# Mutating a minibinder against a heavy-metal-associated domain

A surface made of glycines, small side chains and scattered charges is awkward to grip. It offers little bulk to bury, and its exposed backbone and charged groups need partners to replace the water they lose. Such was the site on this target, a heavy-metal-associated domain-containing protein from a Calditrichota bacterium.

Target sequence: METVITVKGMKCGGCANTVEESIKKISGVQSVSVNLESGHVTVQSNESIPQTAFEMAVSSAGFTFVKS

Starting binder, 94 residues: SPRRRATFRAMIAFLEELADILGEDGESDRNLARVLRRALDAGPERASPDDIRIWRRRLEALREFAREEGPPEAVAIVDEPEFDALLDAIEALQ

The predicted pose of the binder on its target:
Amino acid sequence: METVITVKGMKCGGCANTVEESIKKISGVQSVSVNLESGHVTVQSNESIPQTAFEMAVSSAGFTFVKS
Amino acid sequence: SPRRRATFRAMIAFLEELADILGEDGESDRNLARVLRRALDAGPERASPDDIRIWRRRLEALREFAREEGPPEAVAIVDEPEFDALLDAIEALQ
């Protein structure tokens, strides 16, 4: 199952790495890919992930989850 | 733990100072300072080892950004021995 979210505030590769790590903590997440220029984060999961889990993970690292 | 609380306060202080210098580029760092303040107020012992690891890596990323893209004032701050000492102190919390 693939989900694409948008994250604001990632200014460098290190920021992308921290977002990836935060999202990987969510149960059911298999892989995470970050596009730094667009702010798009592609998440592969083996179960449905609630939007609030993405928001909490992103916020805990100081970034902003964007609803689209 | 007084040491854990002091480490959280030091993270917040560096994040706020650098966010002030970086302006628009420091918005995420100011947001992280707010996250850490909430964690400190709620009881810093509640923060998981994974959260501590993520926050340490966020500070390392901020240093790299300051060195590569930041103004001289930001470089001076991340090059302070106190910044290295902070990273060591965070590591010791894990």

All structures and binding effects described here were computed, and none was measured.

The binder lay against the target through helices 2 and 3. Each mutant was built on the template, meaning the best design up to that point, and compared with it. Residue numbers refer to the binder unless assigned to the target.

## Ser28 to Leu, Arg58 to Gln, Phe65 to Asp

According to the prediction, these mutations made the binder much worse at holding the target. No reliable pose emerged. Ser28 had hydrogen-bonded to target Gly9 and Lys11, Arg58 to the backbone of target Ala61, and Phe65 had rested on target Lys11 and Cys12. Leucine lacks a hydroxyl, glutamine is shorter and aspartate has no ring, so any of them could have been costly.

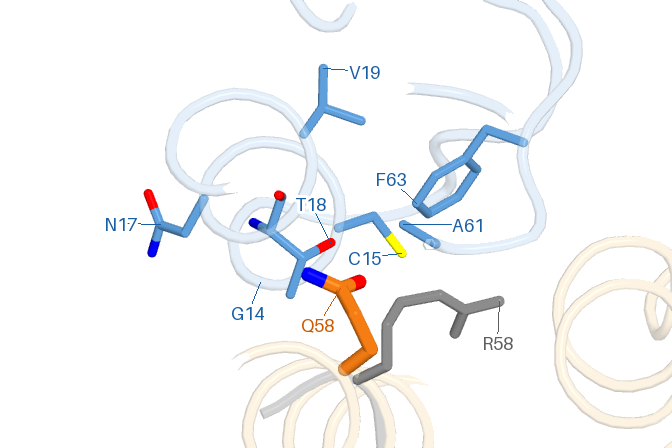
Arg58 to Gln, laid onto the template's pose near target Thr18, Ala61 and Phe63, with the old side chain gray, the new one orange and target residues blue. Only one of the repeated predictions is pictured each time, with dashes for its possible hydrogen bonds; only those that persist from model to model count as bonds in the text.

## Thr7 to Val, Asp51 to Thr

Engineered into the template, this pair roughly preserved predicted binding, and the template was kept. Position 7, in helix 1, had no lasting target contact in either form. Threonine at 51 gave up the salt bridge to target Lys25 and replaced it with nothing, suggesting that this ion pair contributed little.

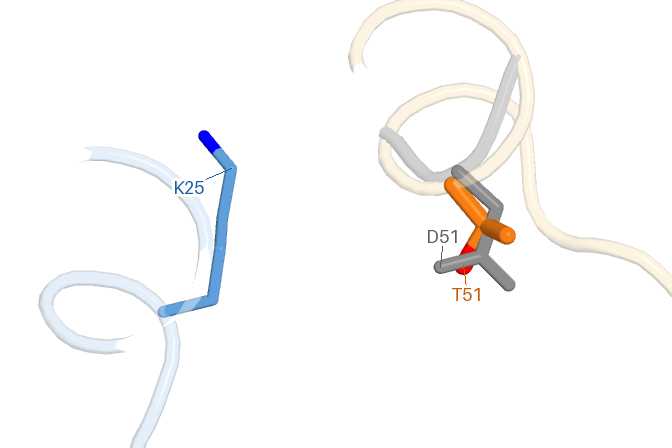
Asp51 to Thr, with target Lys25.

## Asp29 to Tyr, Arg58 to Pro

These mutations were evaluated for their effect on binding, and the computed call was strongly unfavorable. The binder's placement became uncertain. Tyrosine removed the charge that had paired with target Lys11. Proline could not supply arginine's reach to target Thr18, Ala61 and Phe63, and may also have distorted helix 3.

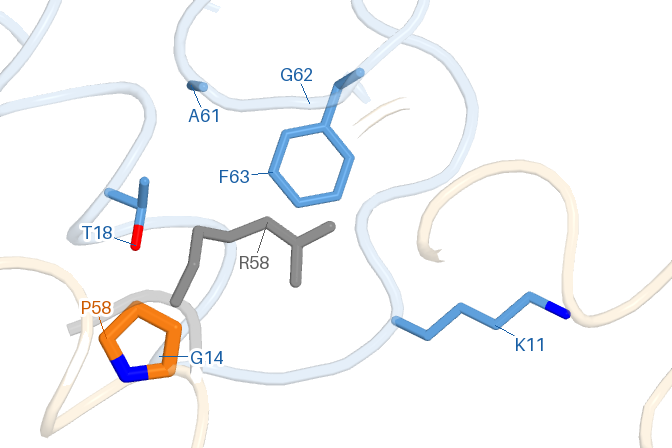
Arg58 to Pro, with target Lys11, Thr18, Ala61 and Phe63.

## Val35 to Thr, Arg58 to Ser

With these mutations, the modelled hold on the target loosened, and no dependable complex was found. Val35 in helix 2 had leaned on target Ser60, and threonine offered a similar shape with more polarity. Serine at 58 removed a positive charge near target Lys11, but any relief was apparently outweighed by what the two mutations cost.

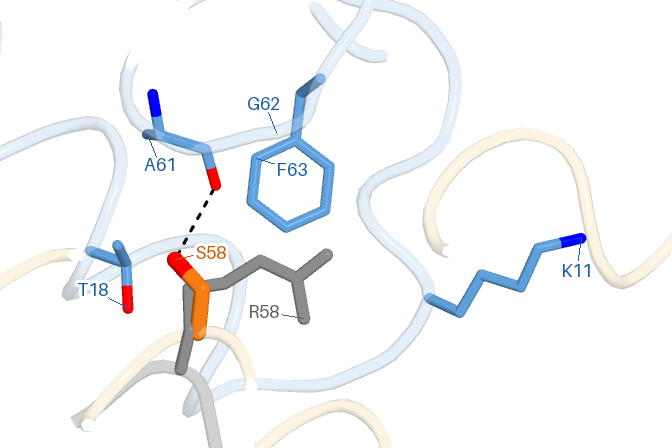
Arg58 to Ser, with target Lys11, Thr18, Ala61 and Phe63.

## Asn31 to Ser, Arg57 to Tyr, Arg58 to Val

Compared with the template, this mutant was predicted to have greatly reduced affinity. Asn31 had hydrogen-bonded to the backbone of target Gly62, Arg57 had paired with target Glu21, and Arg58 had reached the backbone of target Ala61. All these polar links were disturbed together, and without a trustworthy pose their shares could not be separated.

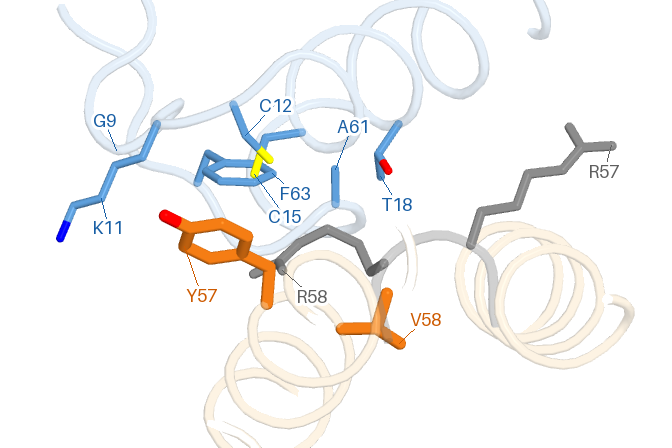
Arg58 to Val and Arg57 to Tyr, with target residues including Thr18, Ala61 and Phe63.

## Asp29 to Ile, Phe65 to Trp

The prediction made this mutant far worse at holding the target, with no settled binding mode. Both positions had faced target Lys11, Asp29 with its charge and Phe65 with its ring. Isoleucine cannot form a salt bridge, and the larger indole may have fitted poorly beside target Cys12.

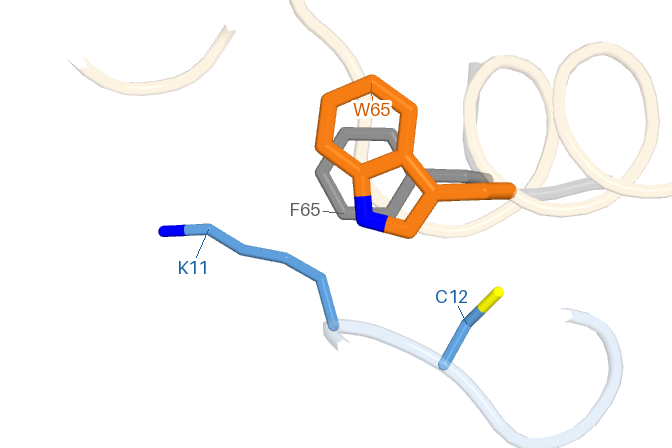
Phe65 to Trp, with target Lys11 and Cys12.

## Thr7 to Leu, Asp50 to Glu

Introduced into the template, these mutations left predicted binding about the same and were not carried forward. Position 7 again stayed clear of the target. Asp50 had lain against target Lys25, whereas the longer glutamate only grazed it, and Arg57 lost its packing against target Glu21. This edge of the interface seemed to tolerate some rearrangement.

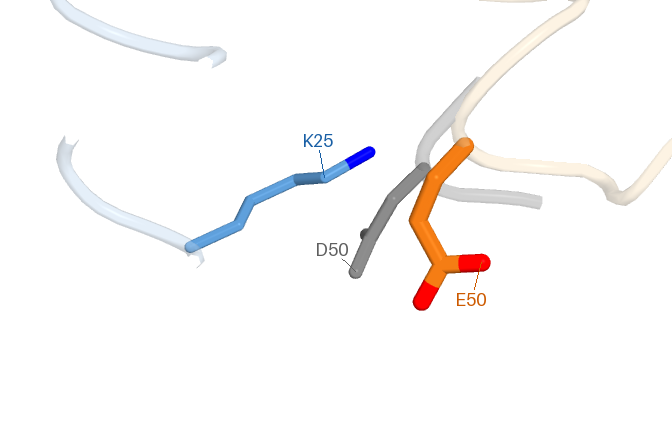
Asp50 to Glu, with target Lys25.

## Val35 to Ile, Ile54 to Arg

The computed call on this pair was strongly unfavorable, and the complex was poorly defined. Ile54 in helix 3 had nestled against target Glu21, Ser22 and Lys25. Arginine may have been too long and too charged for that space, though the extra methylene at 35, beside target Ser60, could also have interfered.

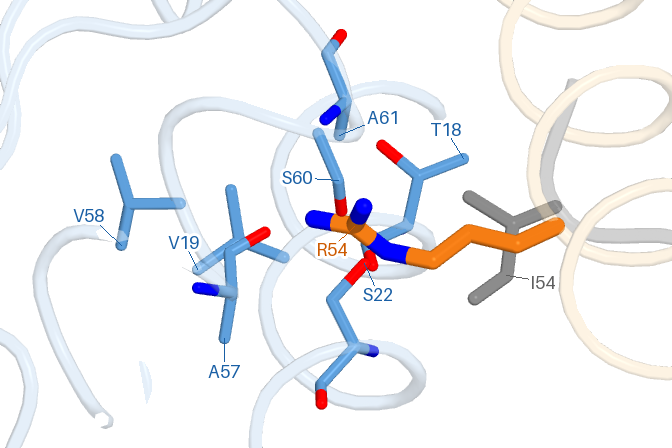
Ile54 to Arg, laid onto the template's pose near target Thr18, Ser22, Ser60 and Ala61.

## Asp25 to Asn, Ala61 to Leu

With these mutations, the predicted hold loosened sharply. No convincing pose remained. Asp25 had only brushed target Lys11, while the binder's Ala61 had sat directly against target Gly14. A methyl facing a glycine lets two helices approach closely, so leucine may have wedged them apart. Neutralizing Asp25 may have added to the loss.

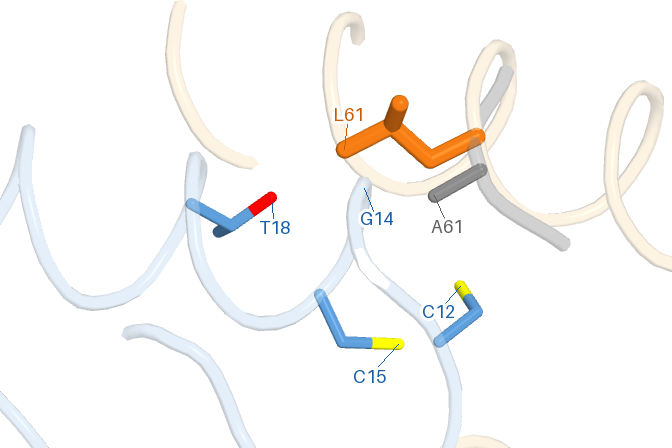
Binder Ala61 to Leu, with target Cys12, Gly14, Cys15 and Thr18.

## Asp29 to Thr, Val35 to Ala

Relative to the template, this pair was predicted to reduce affinity severely, and the binder could not be placed with confidence. Both side chains were small, making crowding an unlikely cause. Loss of the salt bridge to target Lys11, thinner packing against target Ser60, or both seemed more plausible.

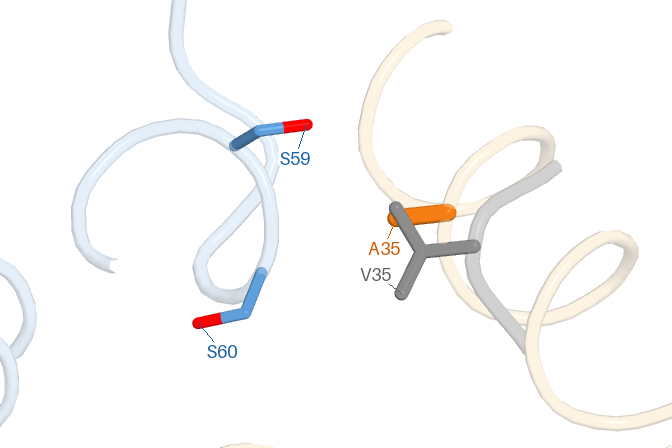
Val35 to Ala, with target Ser59 and Ser60.

## Arg53 to Val, Leu62 to Lys, Phe65 to Tyr

According to the prediction, these mutations made the binder a much poorer partner. Its pose was unresolved. Valine removed a salt bridge to target Glu21. Lysine put a positive charge where Leu62 had lightly touched target Lys11, inviting repulsion, and tyrosine added a hydroxyl to the ring beside that same lysine.

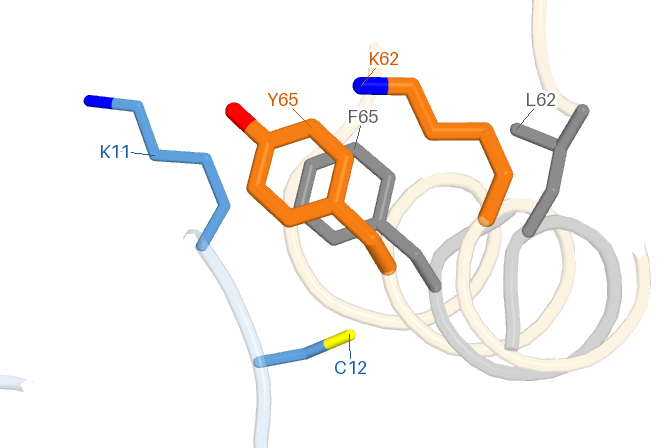
Phe65 to Tyr and Leu62 to Lys, with target Lys11 and Cys12.

## Asn31 to Ser, Leu32 to Phe, Arg53 to Lys

Engineered into the template, this set greatly loosened modelled binding and left no credible pose. Lysine kept the charge facing target Glu21, so the helix 2 mutations were the likelier cause. Serine may have fallen short of the backbone of target Gly62, and phenylalanine may have crowded target Ala61 and Gly62, where Leu32 had fitted.

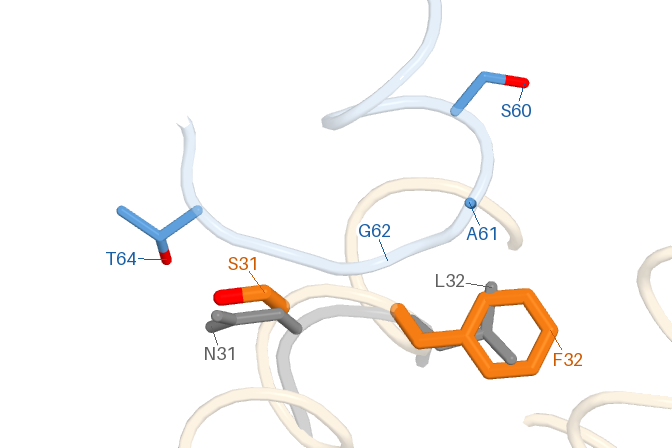
Leu32 to Phe and Asn31 to Ser, with target Ser60, Ala61, Gly62 and Thr64.

## Ile54 to His, Ala61 to Tyr

This pair was evaluated for binding, and the predicted effect was strongly unfavorable. The new contacts could not be established. Both mutations put rings on helix 3 where aliphatic groups had met the target, Ile54 around target Ser22 and Ala61 at target Gly14. As with the earlier mutants at these positions, poor steric fit was a reasonable inference.

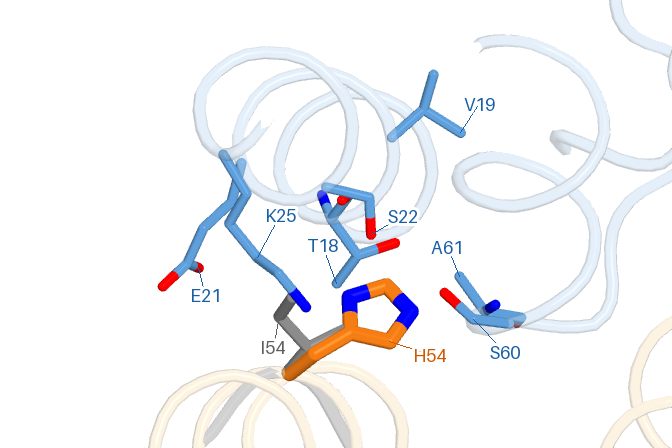
Ile54 to His, laid onto the template's pose near target Glu21, Ser22 and Lys25.

## Asp29 to Phe, Arg57 to Gln

With these mutations, the computed hold became far looser, and the docking was unreliable. Salt bridges to target Lys11 and Glu21 were removed together. Every mutant lacking Asp29 had fared very badly, which pointed toward that carboxylate, although each had carried another mutation too.

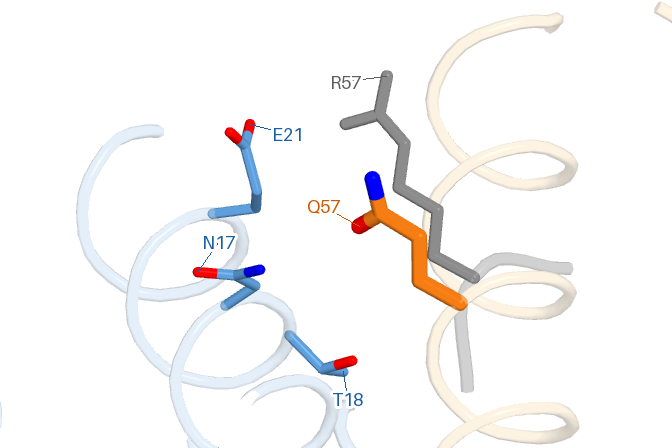
Arg57 to Gln, with target Asn17, Thr18 and Glu21.

## Asp50 to Arg, Arg58 to Phe, Ile77 to Phe

Compared with the template, this mutant was predicted to lose much of its affinity. No firm pose was obtained. Arginine at 50 brought like charge toward target Lys25, and phenylalanine at 58 could not hydrogen-bond to target Ala61. Ile77 in helix 4 had made no sustained target contact, so any effect there was probably indirect.

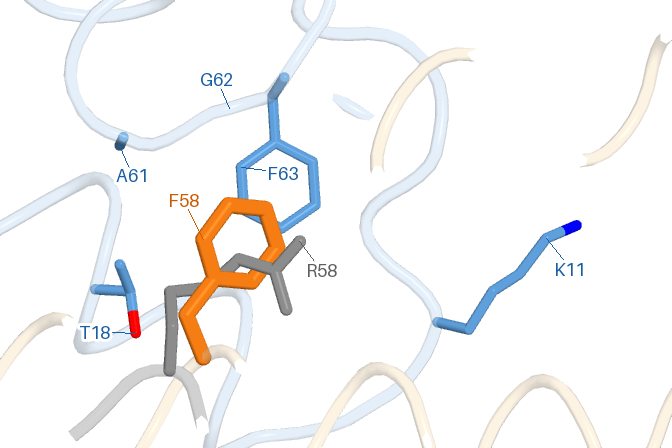
Arg58 to Phe, with target Lys11, Thr18, Ala61 and Phe63.

## Ser28 to His, Ser48 to Val

The prediction made this mutant worse at holding the target, with its placement in doubt. Ser48 lay in a loop and had no regular contact with the target. Ser28 had tucked against target Gly9 and Phe63 while bonding to the Gly9 backbone, a niche that histidine, like leucine earlier, may have been too large to occupy.

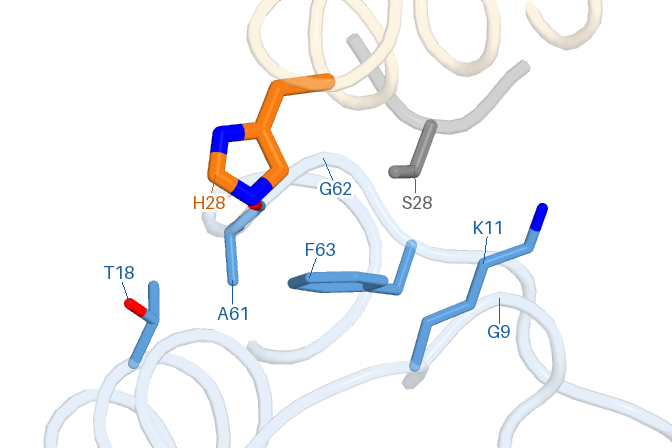
Ser28 to His, with target Gly9, Lys11 and Phe63.

## Ala10 to Leu, Arg57 to Leu

Built into the template, these mutations greatly tightened predicted binding, and the mutant became the new template. Leu57 gave up the salt bridge to target Glu21 but still lay against that residue. Further along helix 3, Ala61 gained contact with target Cys15 and Glu64 hydrogen-bonded to the backbone of target Gly14, while Ile54 lost touch with target Ser22.

Helix 3 may have settled closer to the target's cysteines. Position 10 had no steady target contact before or after, but leucine there could have firmed up the binder's fold, so neither mutation could be credited alone.

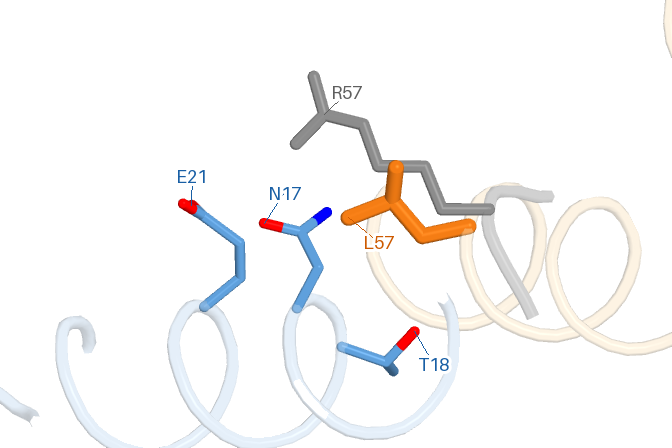
Arg57 to Leu, with target Asn17, Thr18 and Glu21.

## Leu18 to Ala, Arg53 to Tyr, Leu59 to Met

These mutations were evaluated for binding, and the computed call was favorable, so all were carried into the template. Tyr53 exchanged a salt bridge to target Glu21 for packing against both Glu21 and Lys25, plausibly along their aliphatic stems. Ile54 regained target Ser22, Leu57 reached target Thr18, and Arg58 added packing against target Ala61. Positions 18 and 59 stayed off the interface, yet may have helped by adjusting how the helices sat.

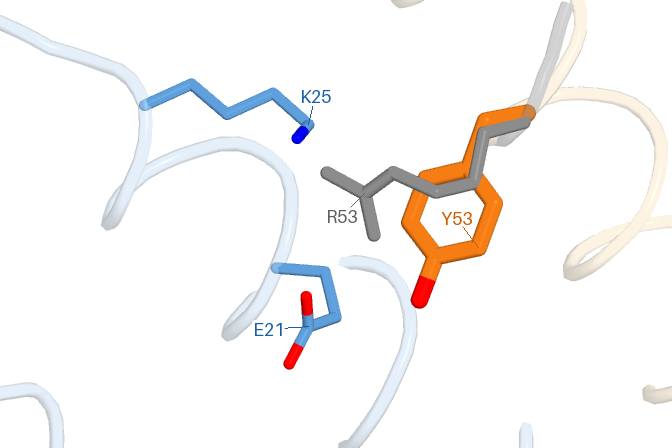
Arg53 to Tyr, with target Glu21 and Lys25.

## Leu32 to Phe, Arg58 to His, Phe65 to Asp

With these mutations, the modelled hold loosened drastically, and they were discarded. No pose could be trusted. Phenylalanine added bulk where Leu32 had met target Ala61, histidine lacked arginine's reach across target Thr18, Ala61 and Phe63, and aspartate removed the ring from target Lys11 and Cys12. Any of these could have been responsible.

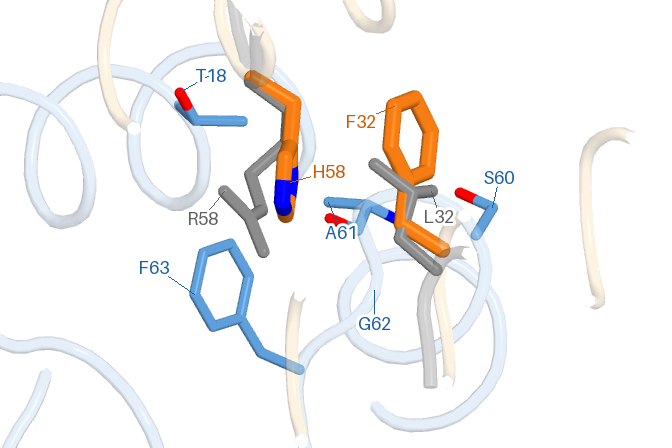
Arg58 to His and Leu32 to Phe, with target Thr18, Ser60, Ala61, Gly62 and Phe63.

## The resulting design

The best design carried Ala10 to Leu, Leu18 to Ala, Arg53 to Tyr, Arg57 to Leu and Leu59 to Met. It was predicted to bind far better than the starting binder, with a confidently modelled interface.

Final binder: SPRRRATFRLMIAFLEEAADILGEDGESDRNLARVLRRALDAGPERASPDDIYIWRLRMEALREFAREEGPPEAVAIVDEPEFDALLDAIEALQ

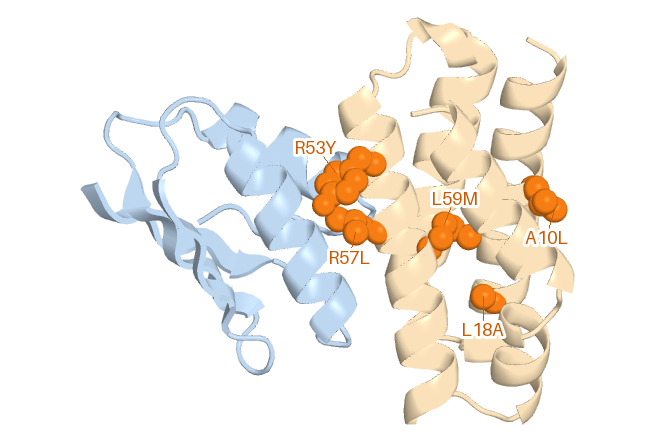
The whole final complex, with the target pale blue, the binder pale orange and the side chains that differ from the start as orange spheres.

## What the predictions favored for this target

Since mutations always came in groups, each preference is an inference. The predictions favored polar side chains matched to exposed target backbone: Ser28 to target Gly9, Asn31 to Gly62, Trp55 to Ser60, Arg58 to Ala61 and Glu64 to Gly14. Every mutant replacing Arg58 fared worse, even though its charge lay near target Lys11. That lysine appeared best served by an acid at 29 and phenylalanine at 65.

Near target Glu21 and Lys25, packing seemed to matter more than ion pairs. The favored arrangement was an aromatic ring at 53 and branched aliphatic side chains at 54 and 57. Asp50 paired with target Lys25 in the final model, while the acid at 51 appeared dispensable.

Elsewhere the predictions favored a close fit, with alanine at 61 against target Gly14 and Cys15, leucine at 32 and valine at 35. They argued against extra bulk at 28, 32, 54 and 61, against losing Asp29 or Arg58, and against new positive charge beside the target's lysines.